Engineer: What surface does this minibinder cover on its target, a bacterial thioredoxin-dependent peroxiredoxin?

Analyst: Its two helices lie across a target helix and the neighbouring strands, where hydrophobic side chains are bordered by charged ones. The structures and binding outcomes here are all predictions, with no measured affinities behind them.

Engineer: The target sequence is MLKPGDPAPDFELPNADFEVTRLADFTGEKNLVLYFYPKDDTPGCTIEALEFSDLLDEFEKLDTDIVGVSRDNCLSHGNFRDKHGLTIRLVSDIDGTLCEDYFVWREKEAHGEKRMGILRSTFIIDKAGKIAHAIYDVKPK

The starting binder is DELQVLYFIVQLLYYAQDFYEENPDSELARAFMRLRRRIVRRPVRRYLRRQARASGGDDEEEEEEEEEEEEEEEEEEEE

Predicted structure:
């Protein structure tokens, strides 16, 4: 599991505009809130994305940008963004490598079956590219 | 410090989300989002004023003016 002081695992992934977003785009310039959510256009994930979008200007005042990660493709992310008016950037981790590198690809039990899924988690990465906060399983109990 | 303010904002965001899921009534949820934004703006402004003071040292007059503007914005939003 990632902890404060660890180097943030690198990434280079396509976003909803079919452009590449890289960790290096932020390092040296901005802090990054990198959050992982299970699936586009589900109720909980939609609320989460809307809240980040609503507060984006306050994050930007602190030299901080926000990127959401799921395994949905870029078309799905574009539709999700446009449907809800999201202002945050969404990137597609199609093969799941980023999710695994952040230790958020986890076994879940649902309907009596075990299946893999994204553990909803949020990371604050400082301007040096180091984990400042790692918040796994962010859903309150 | 800047990273602690970010952590506070993220924690508040997830606390609010749980509240939404338990109370989906949109009027109460919208009132809570207005309160949340007010709660976030003050520590962000305070941090930024502290950073400007460390750099140049002239922020007391600006701080008072900003607090007055914030109070006026709150009243307008509550209407």
């Amino acid at each position: 599991m990632l902890k404060p002081g660890d180097p943030a695992p690198d990434f280079e992934l396509p976003n909803a505009d079919f452009e590449v977003t890289r960790l290096a785009d932020f390092t040296g310039e901005k802090n990054l809130v990198l959050y992982f959510y299970p699936k586009d256009d589900t109720p909980g994930c939609t609320i989460e994305a809307l809240e980040f979008s609503d507060l984006l200007d306050e994050f930007e005042k602190l030299d901080t940008d926000i990127v959401g990660v799921s395994r949905d493709n870029c078309l799905s992310h574009g539709n999700f963004r446009d449907k809800h008016g999201l202002t945050i950037r969404l990137v597609s981790d199609i093969d799941g490598t980023l999710c695994e590198d952040y230790f958020v690809w986890r076994e879940k039990e649902a309907h009596g079956e075990k299946r893999m899924g994204i553990l909803r988690s949020t990371f604050i990465i400082d301007k040096a590219g180091k984990i400042a906060h790692a918040i796994y399983d962010v859903k309150p109990k | 410090d800047e990273l602690q303010v970010l952590y506070f904002i993220v924690q508040l965001l997830y606390y609010a989300q749980d509240f939404y899921e338990e109370n989906p009534d949109s009027e109460l949820a919208r009132a809570f989002m207005r309160l949340r934004r007010r709660i976030v703006r003050r520590p962000v402004r305070r941090y930024l004023r502290r950073q400007a003071r460390a750099s140049g040292g002239d922020d007391e007059e600006e701080e008072e003016e900003e607090e007055e503007e914030e109070e006026e914005e709150e009243e307008e939003e509550e209407e």

What happens when the binder takes E2D and L3M?

Analyst: The pair is predicted to diminish binding, so the start remains the running best. Binder Glu2 hydrogen-bonds to target Asn31 and pairs with Lys127, while binder Leu3 rests on target Asp126 and Ala132. The variant has no reliable placement, and neither substitution can be singled out.

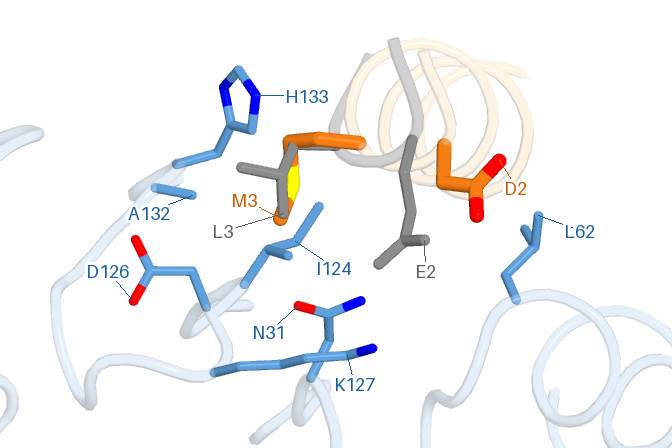
L3M and E2D near target Asn31, Asp126, Lys127 and Ala132, with old side chains gray, new ones orange and target residues blue. These views use one predicted model apiece and draw its polar contacts as dashes; the description keeps to bonds found in a majority of the models.

Engineer: And E2M with Y14I?

Analyst: Predicted affinity increases, making this the running best. Binder Met2 trades its polar contacts for target Leu62 and removes a negative charge near target Asp63. Binder Ile14 touches target Ile135, giving up the tyrosine's hydrogen bonds to Glu48 and Thr122. Binder Glu21 also gains a salt bridge with target Arg120. Hydrophobic packing and better charge pairing may outweigh the lost bonds.

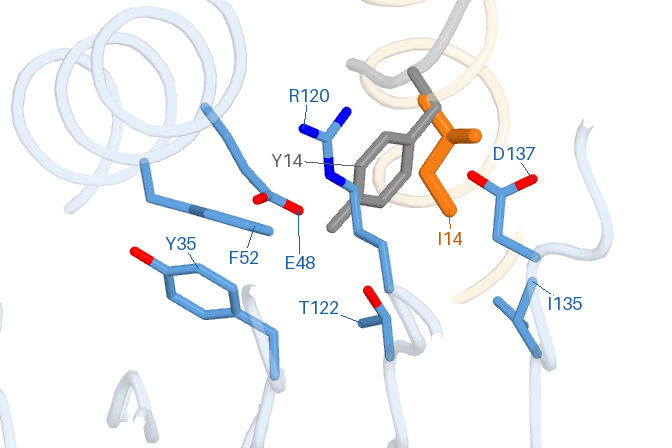
Y14I beside target Glu48, Thr122 and Ile135.

Engineer: What about L13F and L48W?

Analyst: They score below the running best and are dropped. Binder Phe13 adds target Glu51 to its contacts with Phe52, Leu55 and Phe59, and binder Trp48 hydrogen-bonds to the backbone of target Lys61. However, binder Val10 loses target Phe59, so the extra bulk may disturb the helix's seating.

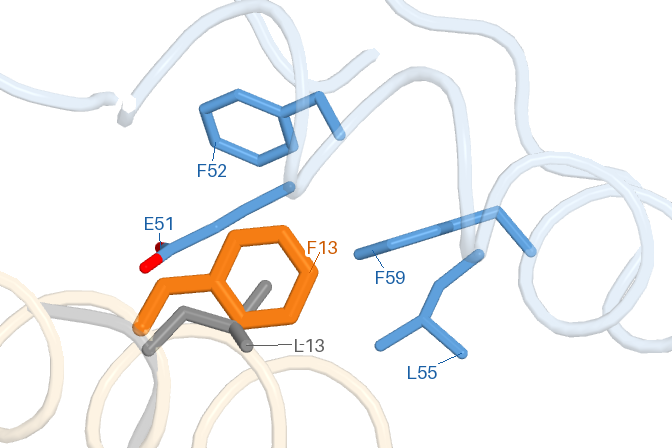
L13F among target Glu51, Phe52, Leu55 and Phe59.

Engineer: How do I9Y, D18E and Y20F fare?

Analyst: This is expected to be a far weaker binder, and is discarded. In the running best, binder Ile9 meets target Phe59, binder Asp18 pairs with target Lys139, and binder Tyr20 touches target Ile47. The variant's position is too uncertain to show what replaces those contacts.

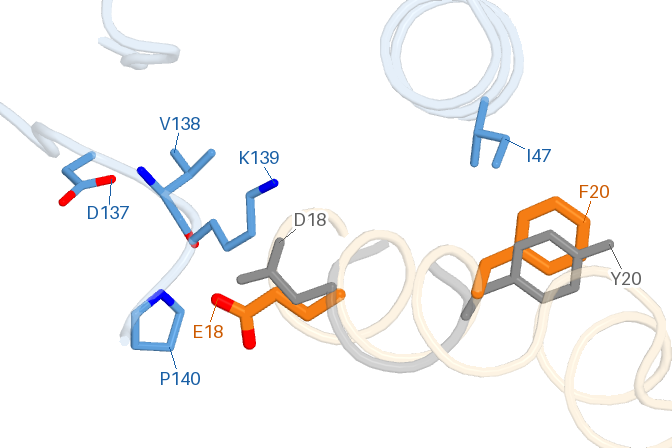
D18E and Y20F near target Ile47, Asp137 and Lys139.

Engineer: What does Y7F do?

Analyst: It is predicted to be tolerated, with no real gain, so tyrosine stays. Binder Phe7 keeps target His133 and Ile135 and adds Ile124. The ring appears to matter more than its hydroxyl.

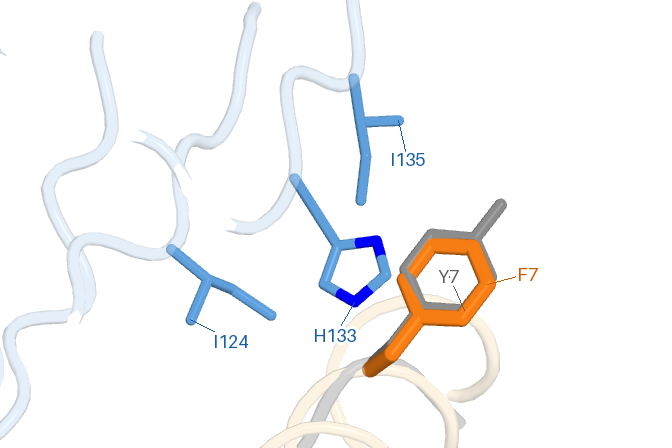
Y7F against target Ile124, His133 and Ile135.

Engineer: And E21N?

Analyst: It scores level with the running best and is not kept. Binder Asn21 only grazes target Gly44 and Ile47, losing the salt bridge to Arg120. Binder Asp18 takes over that pairing, which may compensate.

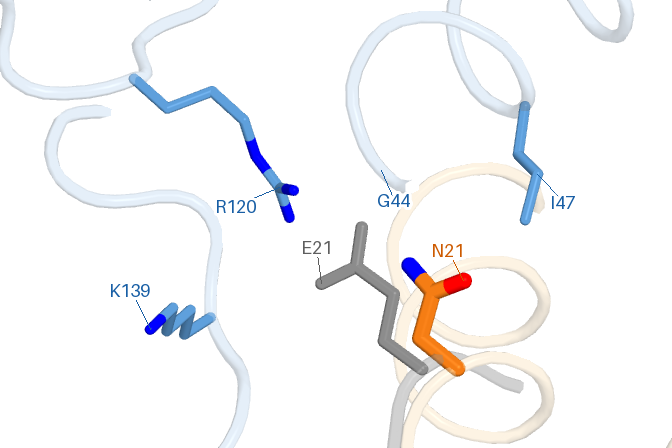
E21N near target Gly44, Ile47 and Arg120.

Engineer: What about I9Y alone?

Analyst: Predicted affinity decreases sharply, so it is rejected. No dependable pose emerges, suggesting that tyrosine fits poorly where binder Ile9 meets target Phe59. This substitution could by itself account for the earlier triple's decline.

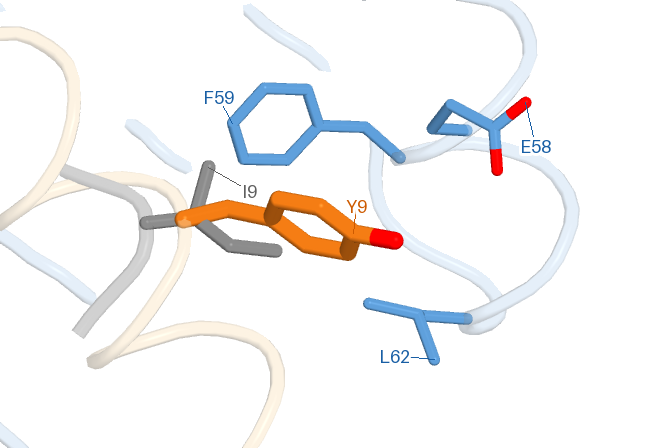
I9Y beside target Glu58, Phe59 and Leu62.

Engineer: Suppose the next step is V10W.

Analyst: That is predicted to be severely damaging, and valine stays. Binder Val10 nestles among target Phe59, Thr122, Ile124 and Ile135. Tryptophan probably overfills that space, though the variant has no trustworthy pose to confirm it.

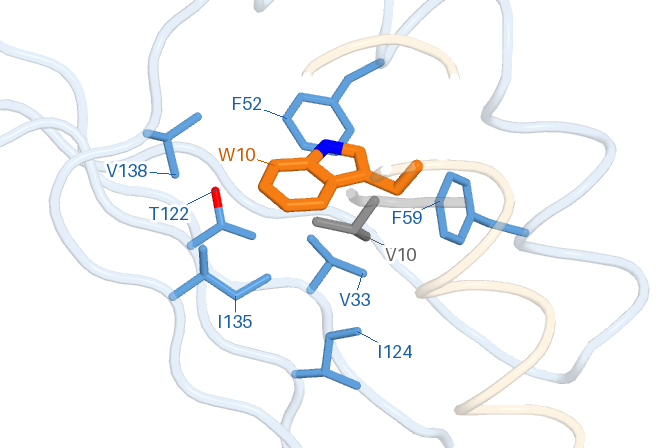
V10W among target Phe59, Thr122, Ile124 and Ile135.

Engineer: How about V5Y, D18A and V40M?

Analyst: They score far below the running best and are set aside. Binder Val5 brushes target Leu62, and binder Val40 lies on target Leu55 and Glu58. Both grow, while alanine removes the charge that pairs with target Lys139. With no clear binding arrangement, the cause stays open.

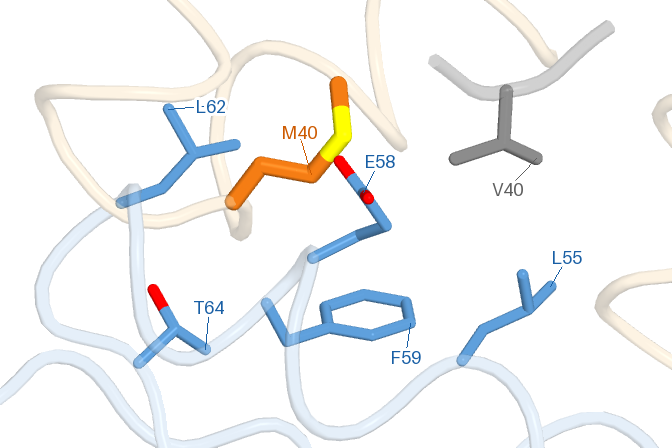
V40M near target Leu55 and Glu58, with the variant laid onto the earlier design's pose.

Engineer: And L6Y with L48R?

Analyst: These are predicted to diminish binding greatly, so both leucines stay. Binder Leu6 is surrounded by target Asn31, Phe59, Leu62, Thr64 and Ile124, where tyrosine may be too large. Binder Arg48 would put positive charge beside target Lys61. Both are conjectures, as the variant cannot be placed reliably.

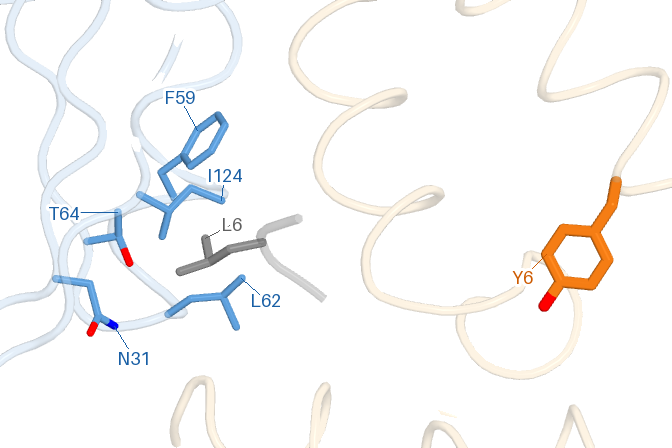
L6Y among target Asn31, Phe59, Leu62 and Ile124, with the variant superimposed on the earlier design's pose.

Engineer: What of L6A, M33A and L48V?

Analyst: Again a much weaker binder is expected, and nothing carries forward. Alanine could leave the pocket around binder Leu6 underfilled. But binder Met33, on target Glu51, and binder Leu48, on target Lys61, also shrink, and no firm pose separates the effects.

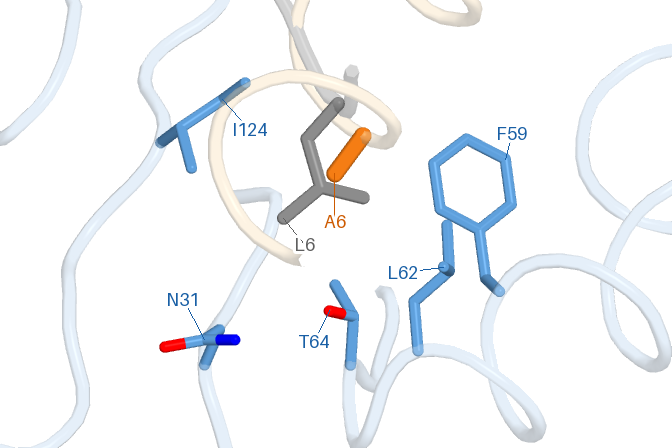
L6A among target Asn31, Phe59, Leu62 and Ile124.

Engineer: Take L3F, I14A, D18N and E21D together.

Analyst: Predicted affinity decreases steeply, and the set is dropped. It alters the binder's packing at both Leu3 and Ile14, along with its charged partners for target Lys139 and Arg120. The placement is uncertain, so any of these could contribute.

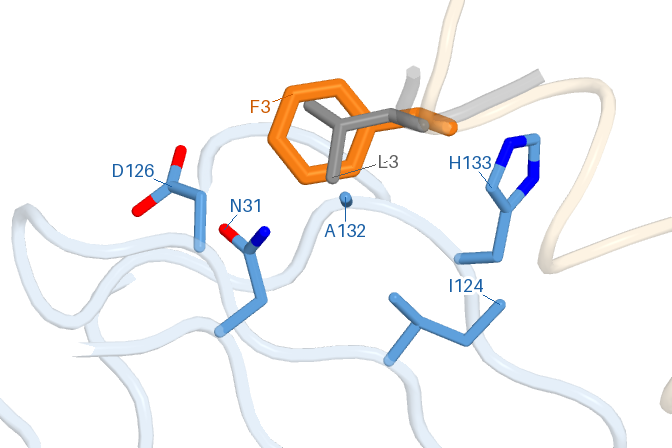
L3F near target Asp126 and Ala132.

Engineer: What about Q17L, D18R and V40W?

Analyst: The combination is predicted to be highly damaging and is discarded, with no credible pose. Binder Leu17 would offer target Glu48 a nonpolar neighbour in place of glutamine, and binder Arg18 might repel target Lys139. Binder Trp40 could also crowd target Leu55 and Glu58.

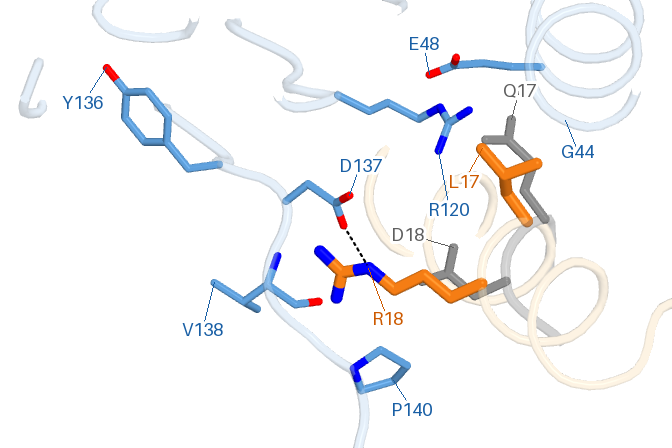
Q17L and D18R near target Glu48, Arg120 and Asp137.

Engineer: And L3N by itself?

Analyst: It scores far below the running best, so leucine remains. Binder Leu3 covers target Asp126 and Ala132, whereas the variant finds no convincing placement. Asparagine is more polar and less suited to helices, so it may weaken either that packing or the helix itself.

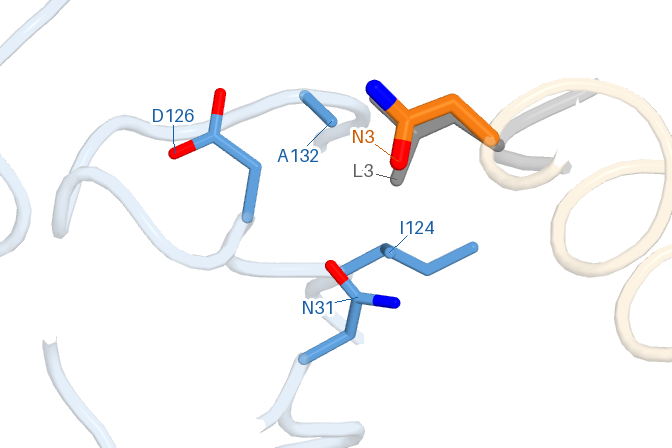
L3N beside target Asp126 and Ala132.

Engineer: How do Y7F, I9M, Q17R and R36V do?

Analyst: They are predicted to boost binding, and all enter the running best. Binder Arg17 forms salt bridges with target Glu48 and Asp137, where glutamine only touched Glu48, although it approaches the positive Arg120 and Lys139. Binder Met9 adds target Glu58 to Phe59, and binder Phe7 adds target Ile124. Binder Val36 gives up the salt bridge to target Asp54 and just skims Leu55. The new charge pairs are a plausible reason, but this step does not isolate them.

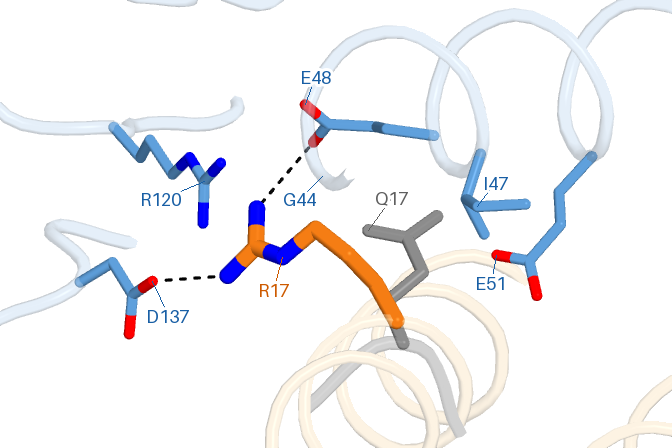
Q17R near target Glu48, Arg120 and Asp137.

Engineer: Next, Q4R, F7N, V10Y and V40D?

Analyst: Predicted affinity decreases dramatically, and none is kept. Binder Gln4 scarcely reaches target His133, but the other positions are more engaged. Binder Asn7 loses the ring lying on target Ile135, binder Tyr10 may overfill the site as tryptophan seemed to, and binder Asp40 might repel target Glu58. The pose is too doubtful to tell.

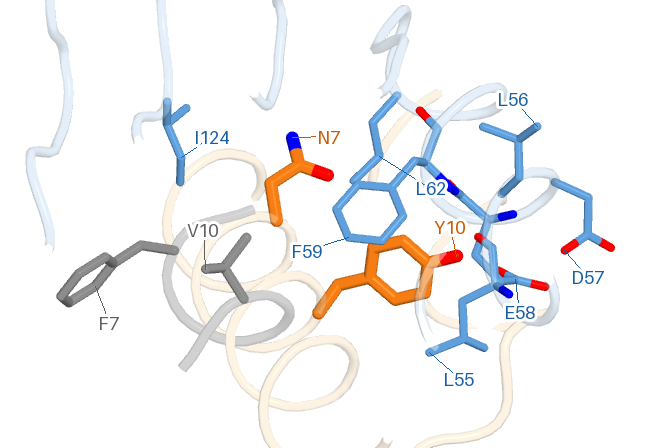
F7N and V10Y with target Phe59, Leu62 and Ile124, the variant overlaid on the earlier design's pose.

Engineer: What does M9A do?

Analyst: It is predicted to be advantageous and becomes the running best. Binder Ala9 still touches target Phe59 but leaves Glu58, which now forms a salt bridge with binder Arg37 and contacts binder Arg41. Binder Val40 shifts from target Glu58 to Leu55. A small residue may let the second helix settle better, consistent with tyrosine's poor showing here.

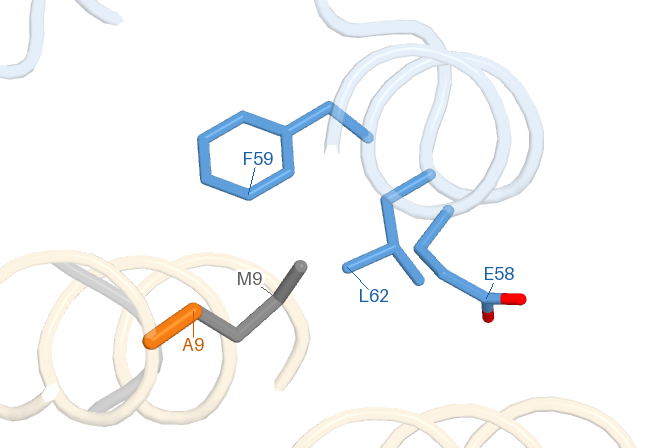
M9A beside target Glu58, Phe59 and Leu62.

Engineer: And F7Y, L13I and M33L?

Analyst: This is expected to be a stronger binder, and all three are kept. Binder Ile13 retains target Glu51, Phe52 and Leu55 and reaches Phe59, which leucine lost in the previous step. Binder Leu33 keeps target Ile47 and Glu51, while binder Tyr7 lets go of target Ile124. A closer fit at position 13 may help, but the credit is shared.

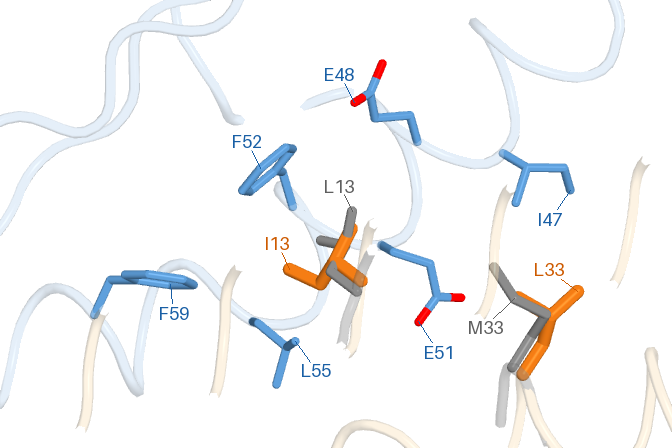
L13I and M33L near target Ile47, Glu51, Phe52 and Phe59.

Engineer: Which design is best overall?

Analyst: That one, which scores far above the start and has a confidently predicted interface. It carries E2M, I9A, L13I, Y14I, Q17R, M33L and R36V, and reads DMLQVLYFAVQLIIYARDFYEENPDSELARAFLRLVRRIVRRPVRRYLRRQARASGGDDEEEEEEEEEEEEEEEEEEEE

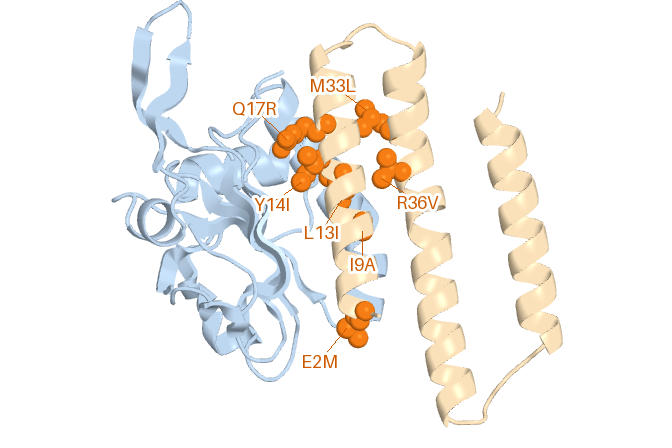
The final complex, with the target pale blue, the binder pale orange and side chains that differ from the start as orange spheres.

Engineer: So what does this target want from a binder?

Analyst: The predictions favor a closely fitted hydrophobic face on the first helix. Binder Leu3 covers target Ala132, while binder Leu6, Val10 and Ile13 surround target Phe59. Binder position 7 takes either tyrosine or phenylalanine against target His133 and Ile135, and position 9 does best with alanine. Nonpolar binder Met2 and Ile14 are favored together.

Around that core, the preferred design matches charges, pairing binder Arg17 with target Glu48 and Asp137, and binder Arg37 with target Asp57 and Glu58. The bridge from binder Glu21 to target Arg120 appears replaceable.

The clearest things to avoid in the binder are tyrosine at 9, tryptophan at 10 and asparagine at 3, each predicted to be severely damaging alone. Resizing Leu6 also looks risky, though that evidence comes only from combined substitutions.